Scientist: A site that combines an exposed strand edge, hydrophobic side chains and a polar helix asks a binder to satisfy backbone hydrogen bonds, cover nonpolar surface and accommodate charges all at once. Here that site belongs to the bacterial ethanolamine utilization protein EutN.

The target sequence is: MQLAKVIGSVVSTQKSASLLGKKLMVITWVNLDGSGPAQNEKLEEIAVDSVGAGVGELVLVTRGSSARKIFPEPNQAIDLAIVGIIDTIDRF

The starting minibinder, 68 residues long, is: GPDAMKLKYPGFPTITIPKASFDETLDAFFGEIAESIRREAPPADVPELLREAEKGKQIVRQHWRLVN

Computed backbone of the complex, before any changes:
Amino acid sequence: MQLAKVIGSVVSTQKSASLLGKKLMVITWVNLDGSGPAQNEKLEEIAVDSVGAGVGELVLVTRGSSARKIFPEPNQAIDLAIVGIIDTIDRF
Amino acid sequence: GPDAMKLKYPGFPTITIPKASFDETLDAFFGEIAESIRREAPPADVPELLREAEKGKQIVRQHWRLVN
């Protein structure tokens, strides 16, 4: 489990059956305070979104067997899943 | 600093966690997630899913403490 920011989405006209109805998002790993990109991490990764995350949102990302529960089939190129959205509220 | 946090977690309604009761409300929410995992997940997956849920809770708590 690791904190990331959504920096874009992937639009594809050809998806495998396992990806139909799911969004692919471009993420960057961030520090725990939300600052980033985090040092010593890959700058950009692809994650499957199951929670409706938008660009600029802070997200929780899981990998490995937990991420595979979102995919019907193993995919070694996509081993990351967005499983939470964090948003802070400056009110009232 | 922020007055609350909205947290969306799969299979649960989006919650708003107020600053005043942040730790207690966060613990209760992830307590419900843990109980759902124990009840509903395949038995072989339960230990890993509980570990990932605990990591998620600690990340949310640490993030909150850093931005407050």

Colleague: The structures are computed, and each outcome reflects a prediction about the interface rather than a measured affinity. The binder meets EutN mainly through its first strand and second helix. Each variant is compared with the parent, the best design so far.

Scientist: What does K to R at position 6, in the binder's strand, do?

Colleague: Predicted affinity stays about the same. Arginine keeps the backbone hydrogen bond to target D87 and the packing against D87 and I89. It adds a salt bridge to D87, with no evident benefit.

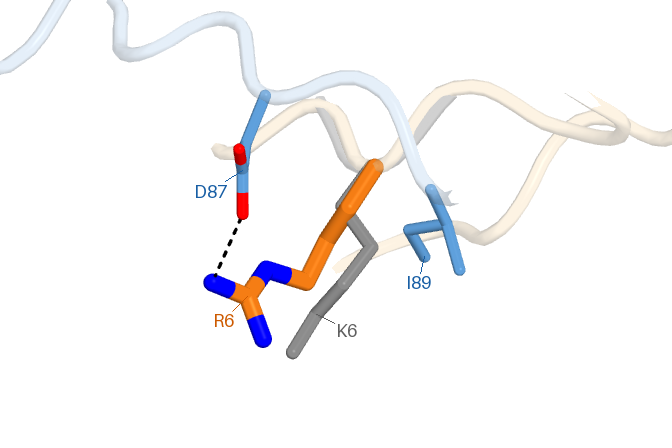
K to R at position 6 beside target D87 and I89, with the old side chain gray, the new one orange and target residues blue. The close-ups each come from a single predicted structure, whose polar contacts are dashed; the text goes by what most predictions agree on, which may be fewer bonds.

Scientist: And K to V at position 55, in the second helix?

Colleague: There is little change in predicted binding. Lysine rests against target M1, whereas valine only grazes it, and binder E52 loses its hydrogen bond to that methionine's backbone. Both contacts seem dispensable.

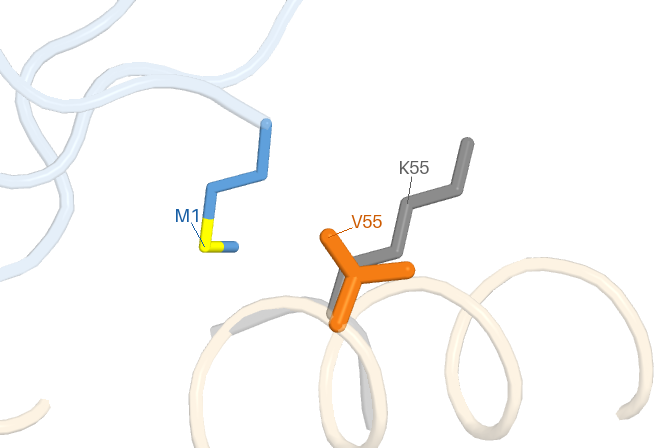
K to V at position 55, with target M1.

Scientist: What about I to A at position 59, a turn further along?

Colleague: Predicted affinity falls sharply. Isoleucine reaches target M1, Q2, L3, L32 and L60, while alanine retains only L3. A methyl group probably leaves this largely hydrophobic patch underfilled, despite new contacts from binder Y9, V60 and H63.

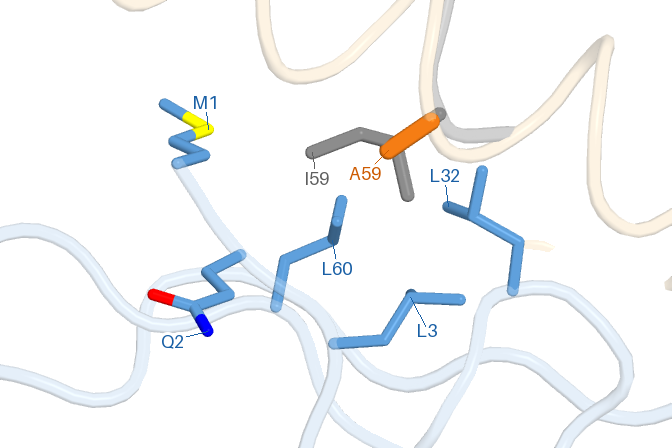
I to A at position 59, with target M1, Q2, L3, L32 and L60.

Scientist: How does P to R at position 2, in the opening loop, fare?

Colleague: It is predicted to weaken binding. Proline lies against target T88. Arginine keeps that contact, hydrogen-bonds to T88 and forms a salt bridge with target D90, so the contacts don't explain the decline.

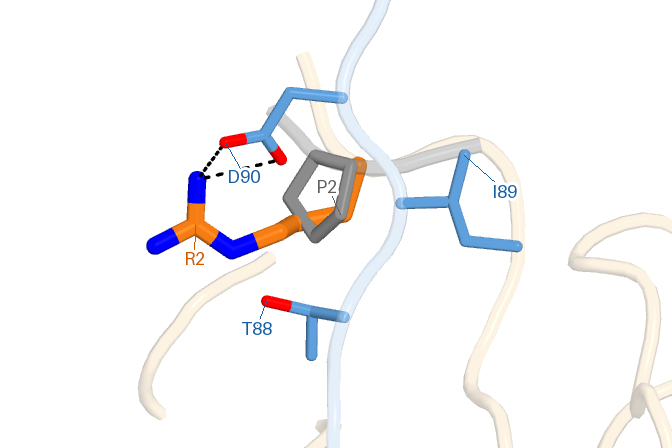
P to R at position 2, with target T88, I89 and D90.

Scientist: What happens with E to V at position 48, in the helix?

Colleague: Predicted affinity holds steady. Glutamate's hydrogen bond to target S65 gives way to glancing contact with S65 and S66, and binder E52 loses touch with target M1. This parent apparently manages without those interactions.

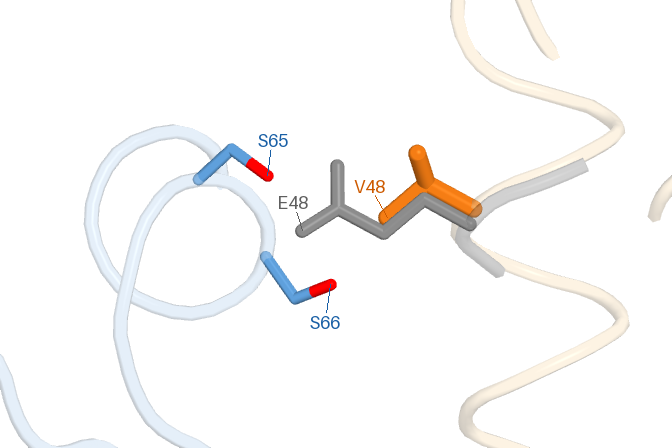
E to V at position 48, with target S65 and S66.

Scientist: Suppose the helix takes I to F at position 59, W to Y at position 64 and L to V at position 66.

Colleague: Together they are predicted to weaken binding greatly. In the parent, I59 covers the hydrophobic patch, W64 meets target T88, and L66 meets target L32 and D33. The variant cannot be placed reliably on EutN. A rigid ring might crowd the patch, but no substitution can be singled out.

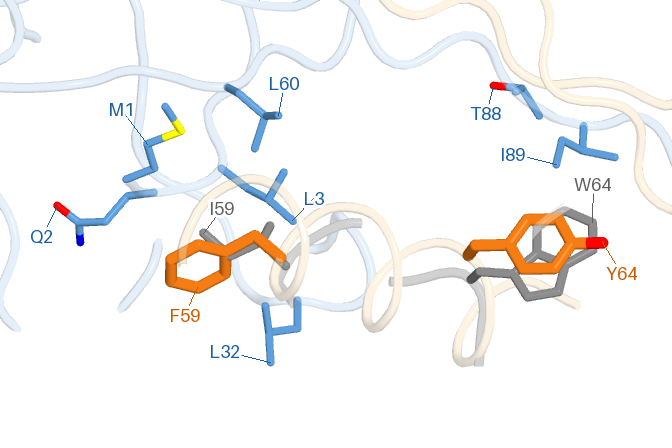
I to F at position 59 and W to Y at position 64, with target residues including L3, L32, L60 and T88.

Scientist: And K to E at position 6, I to M at position 59 and Q to K at position 62?

Colleague: Predicted affinity falls. Binder E6 keeps its backbone bond but brings a negative charge close to target D87. In the helix, M59 retains most of the patch but misses target Q2, and K62 gives up glutamine's contact with target L32. Repulsion and altered packing could both contribute.

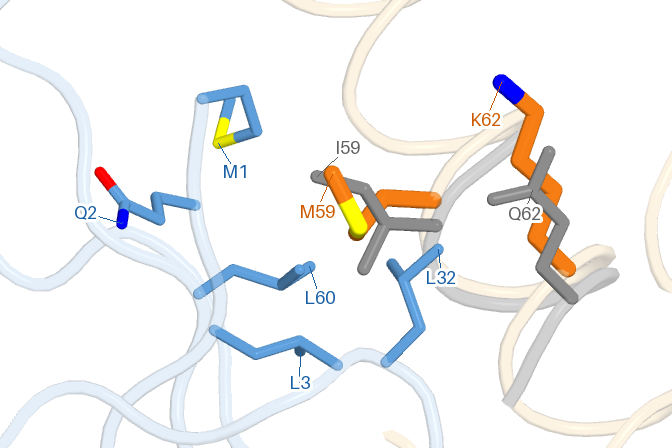
I to M at position 59 and Q to K at position 62, with target M1, Q2, L3, L32 and L60.

Scientist: What of K to H at position 6, L to K at position 49 and E to N at position 52?

Colleague: Predicted affinity falls steeply. Binder H6 preserves the backbone pairing, and L49 hardly touches EutN to begin with. Binder E52, however, hydrogen-bonds to target T62 and the M1 backbone, which the shorter asparagine scarcely reaches. Binder D45 also loses its salt bridge to target K69. These polar losses are plausible causes, though the substitutions aren't separated.

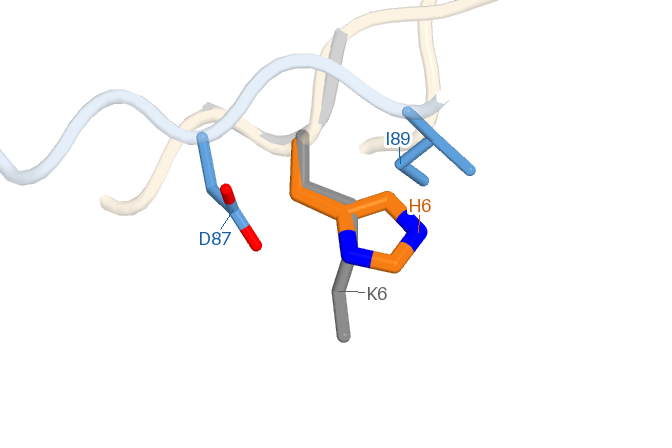
K to H at position 6, with target D87 and I89.

Scientist: How about A to I at position 4, P to M at position 10 and H to P at position 63?

Colleague: Predicted affinity rises, and this variant becomes the parent. Binder I4 pairs with target I89 as alanine does. In the loop after the strand, M10 trades proline's packing against target V51 and V83 for contact with I70 and a backbone hydrogen bond to V83. Unlike proline, methionine has a backbone NH, which may help extend the pairing. In the helix, P63 touches target L32 but loses histidine's hydrogen bond there and its contact with L58. Binder Y9 also settles against target M1 and L60. The gain belongs to the combination.

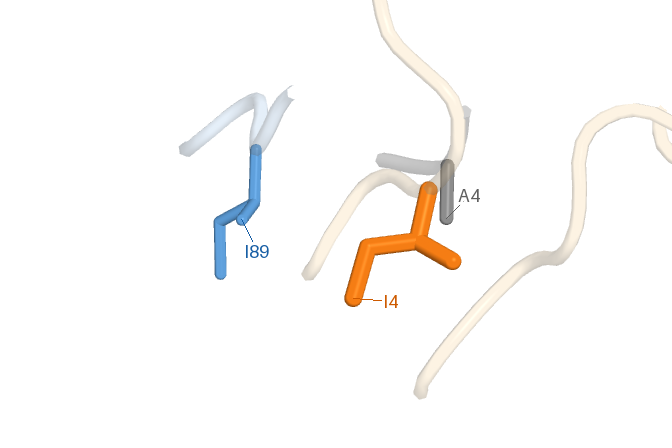
A to I at position 4, with target I89.

Scientist: On that parent, what does E to I at position 52 do?

Colleague: It is predicted to weaken binding severely, and no dependable bound arrangement emerges. Glutamate lies against target S66 and hydrogen-bonds to T62 and the M1 backbone. Isoleucine's side chain cannot make such bonds. Alongside the asparagine variant, this suggests a need for both polarity and reach.

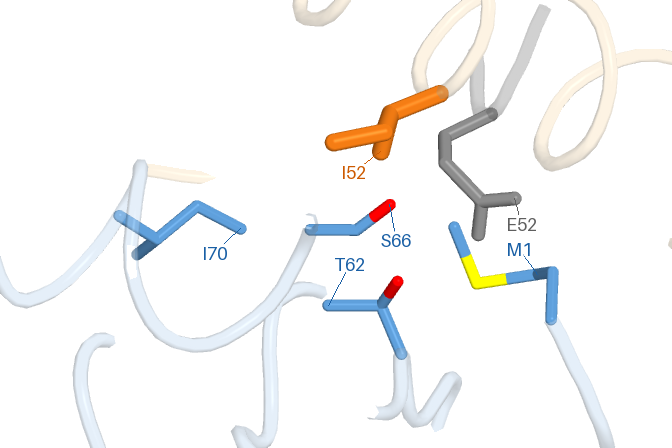
E to I at position 52, with target M1, T62, S66 and I70.

Scientist: And going back, I to A at position 4?

Colleague: Predicted affinity barely moves, and the parent keeps isoleucine. Alanine preserves the backbone bond to target I89 without the packing, and binder M5 loses contact with target T88. The earlier gain therefore probably comes from position 10, position 63 or both.

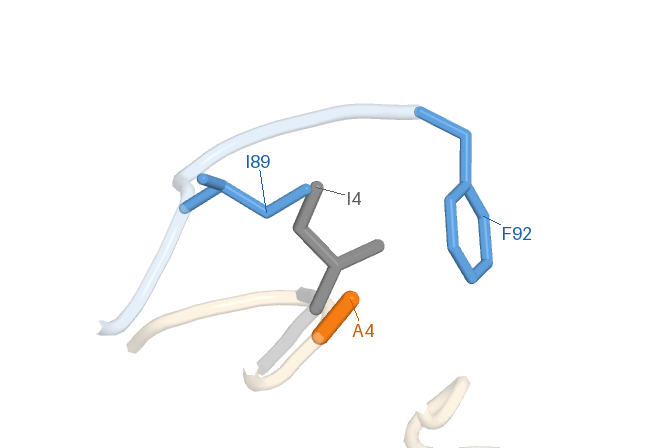
I to A at position 4, with target I89 and F92.

Scientist: What about P to Y at position 63?

Colleague: This is predicted to strengthen binding, and it carries forward into the parent. Where proline touches only target L32, tyrosine spans D33, G34, L58 and I86, and binder L66 regains target L32. The ring's broad coverage may help, as may removing a proline from a helix. The gain comes even though binder E52 loses its bond to target M1.

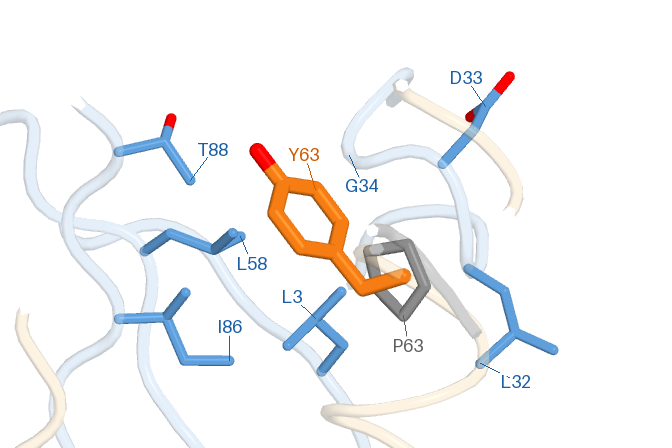
P to Y at position 63, with target residues including L32, D33, G34, L58 and I86.

Scientist: How does D to R at position 3, in the strand, fare?

Colleague: Predicted binding is essentially unchanged. Arginine loses aspartate's packing and hydrogen bond with target R91 but keeps the backbone pairing with target I89, which may be what matters here.

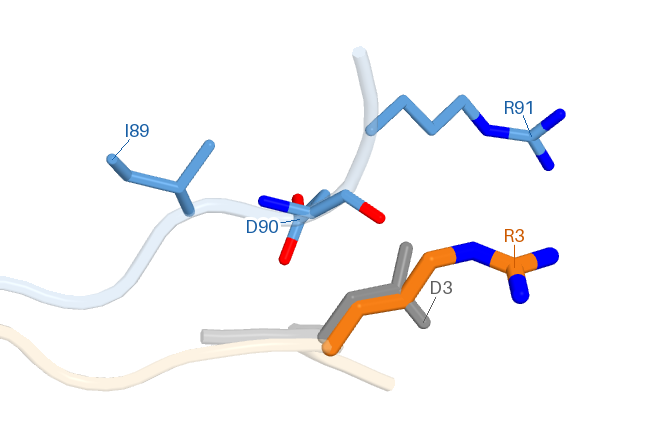
D to R at position 3, with target I89, D90 and R91.

Scientist: And I to V at position 4, K to M at position 6 and L to R at position 66?

Colleague: The variant is about level with the parent in predicted affinity. The strand keeps its backbone bonds to target I89 and D87, and M6 lies against I89 as lysine does. Binder R66 meets target L32 and D33 like leucine, perhaps using its aliphatic stem.

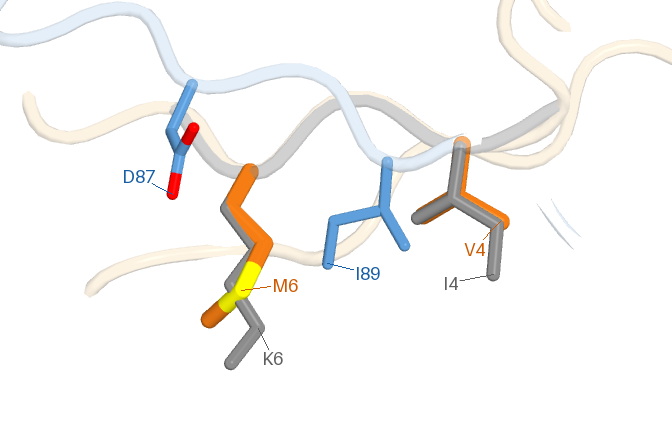
K to M at position 6 and I to V at position 4, with target D87 and I89.

Scientist: What follows from Y to R at position 9, E to L at position 48 and L to V at position 66?

Colleague: Predicted affinity falls. In the strand, R9 exchanges tyrosine's contacts with target M1 and L60 for V83. In this parent, E48 hydrogen-bonds to target S65 and S66 and forms a salt bridge with K69, while leucine merely touches S65. Binder V66 loses target L32. Position 48 may matter more now than when it tolerates valine in the starting design, but any of these losses could contribute.

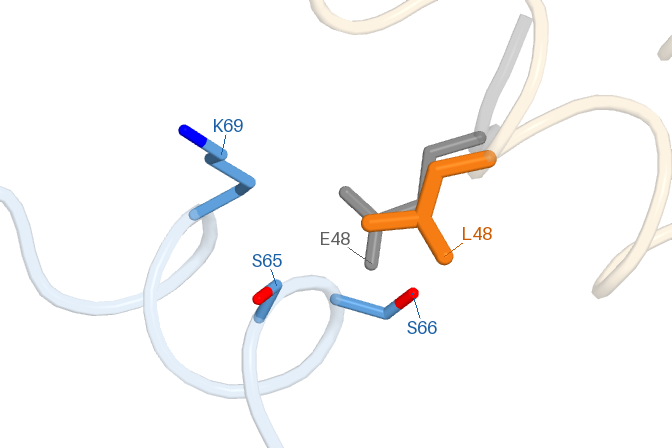
E to L at position 48, with target S65, S66 and K69.

Scientist: Suppose Y to R at position 9 comes with E to L at position 52 and G to K at position 56.

Colleague: Predicted affinity falls a long way, and the variant's placement is too uncertain to read contacts from. Leucine cannot reproduce glutamate's hydrogen bond to target T62, and lysine adds bulk where glycine just brushes target M1 and L60. The result fits the other losses at position 52 without isolating a cause.

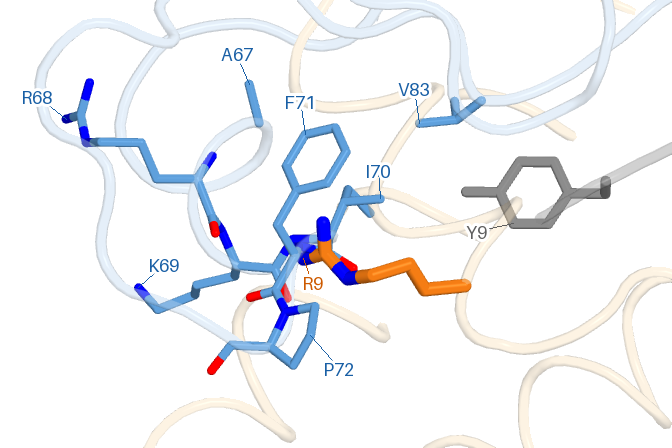
Y to R at position 9, with the variant overlaid on the parent's pose and target residues including K69, I70, F71 and V83.

Scientist: What does Y to L at position 63 do?

Colleague: Leucine is predicted to weaken binding. It touches target L32 and I86 but gives up D33, G34 and L58, while binder I59 loses target L32. Since leucine suits a helix well, tyrosine's advantage probably involves its broader surface.

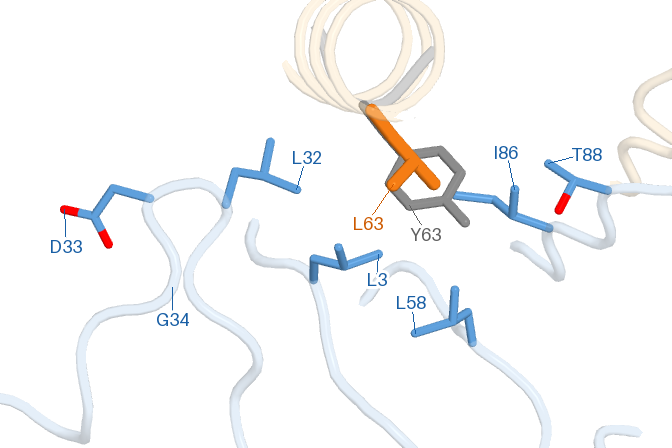
Y to L at position 63, with target residues including L32, D33, G34, L58 and I86.

Scientist: And I to E at position 4?

Colleague: It makes no appreciable difference to predicted affinity. Glutamate keeps the backbone bond to target I89, packs against it and adds a salt bridge with target R91. Competition from water may limit what such a charge pair is worth.

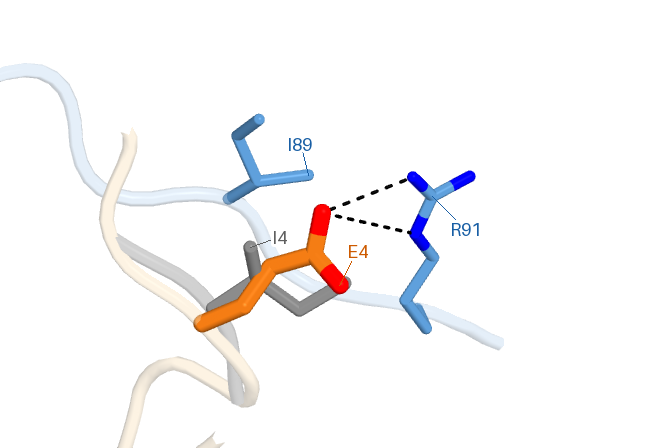
I to E at position 4, with target I89 and R91.

Scientist: How about I to L at position 59?

Colleague: Predicted affinity is much the same, so isoleucine stays. Leucine keeps target M1, L3 and L60 and trades L32 for Q2. An aliphatic side chain of equal size seems to fill the patch comparably.

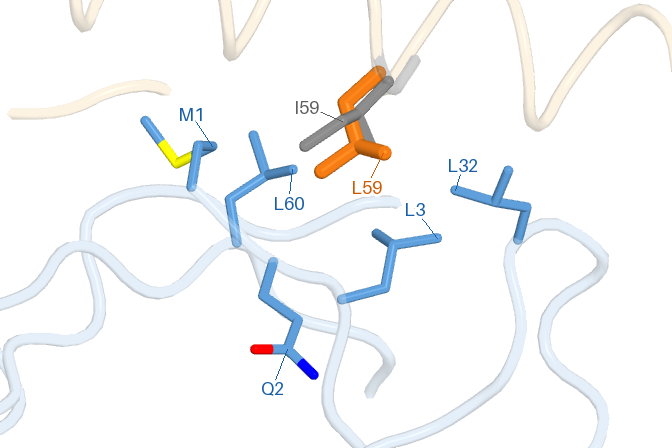
I to L at position 59, with target M1, Q2, L3, L32 and L60.

Scientist: Which design comes out best overall?

Colleague: The one carrying A to I at position 4, P to M at position 10 and H to Y at position 63. Its predicted affinity is far above the starting design's, and its interface is modelled with confidence.

Its sequence is: GPDIMKLKYMGFPTITIPKASFDETLDAFFGEIAESIRREAPPADVPELLREAEKGKQIVRQYWRLVN

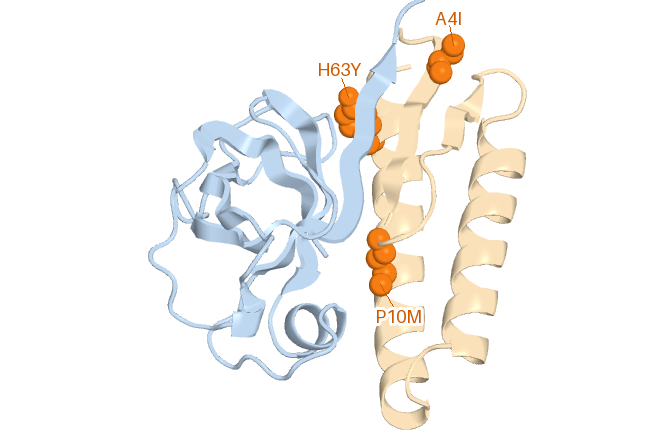
The whole final complex, with the target pale blue, the binder pale orange and side chains that differ from the start as orange spheres.

Scientist: So what does this target want from a binder?

Colleague: The predictions favor backbone pairing along target I89, D87 and I85, extended to V83 by binder M10, although that methionine's contribution is never isolated. Side chains at positions 3, 4 and 6 have latitude, and extra salt bridges near this strand bring no gain. Arginine at position 2 is disfavored, as possibly is an acid at position 6, beside target D87.

On the helix, they favor isoleucine or leucine at position 59 for the patch around target L3 and L60, tyrosine at position 63 reaching target L58 and I86, and glutamate at position 52 to hydrogen-bond with target T62. Keeping binder Y9 and E48 has more tentative support. Above all, the predictions argue against shrinking position 59 to alanine or making position 52 hydrophobic.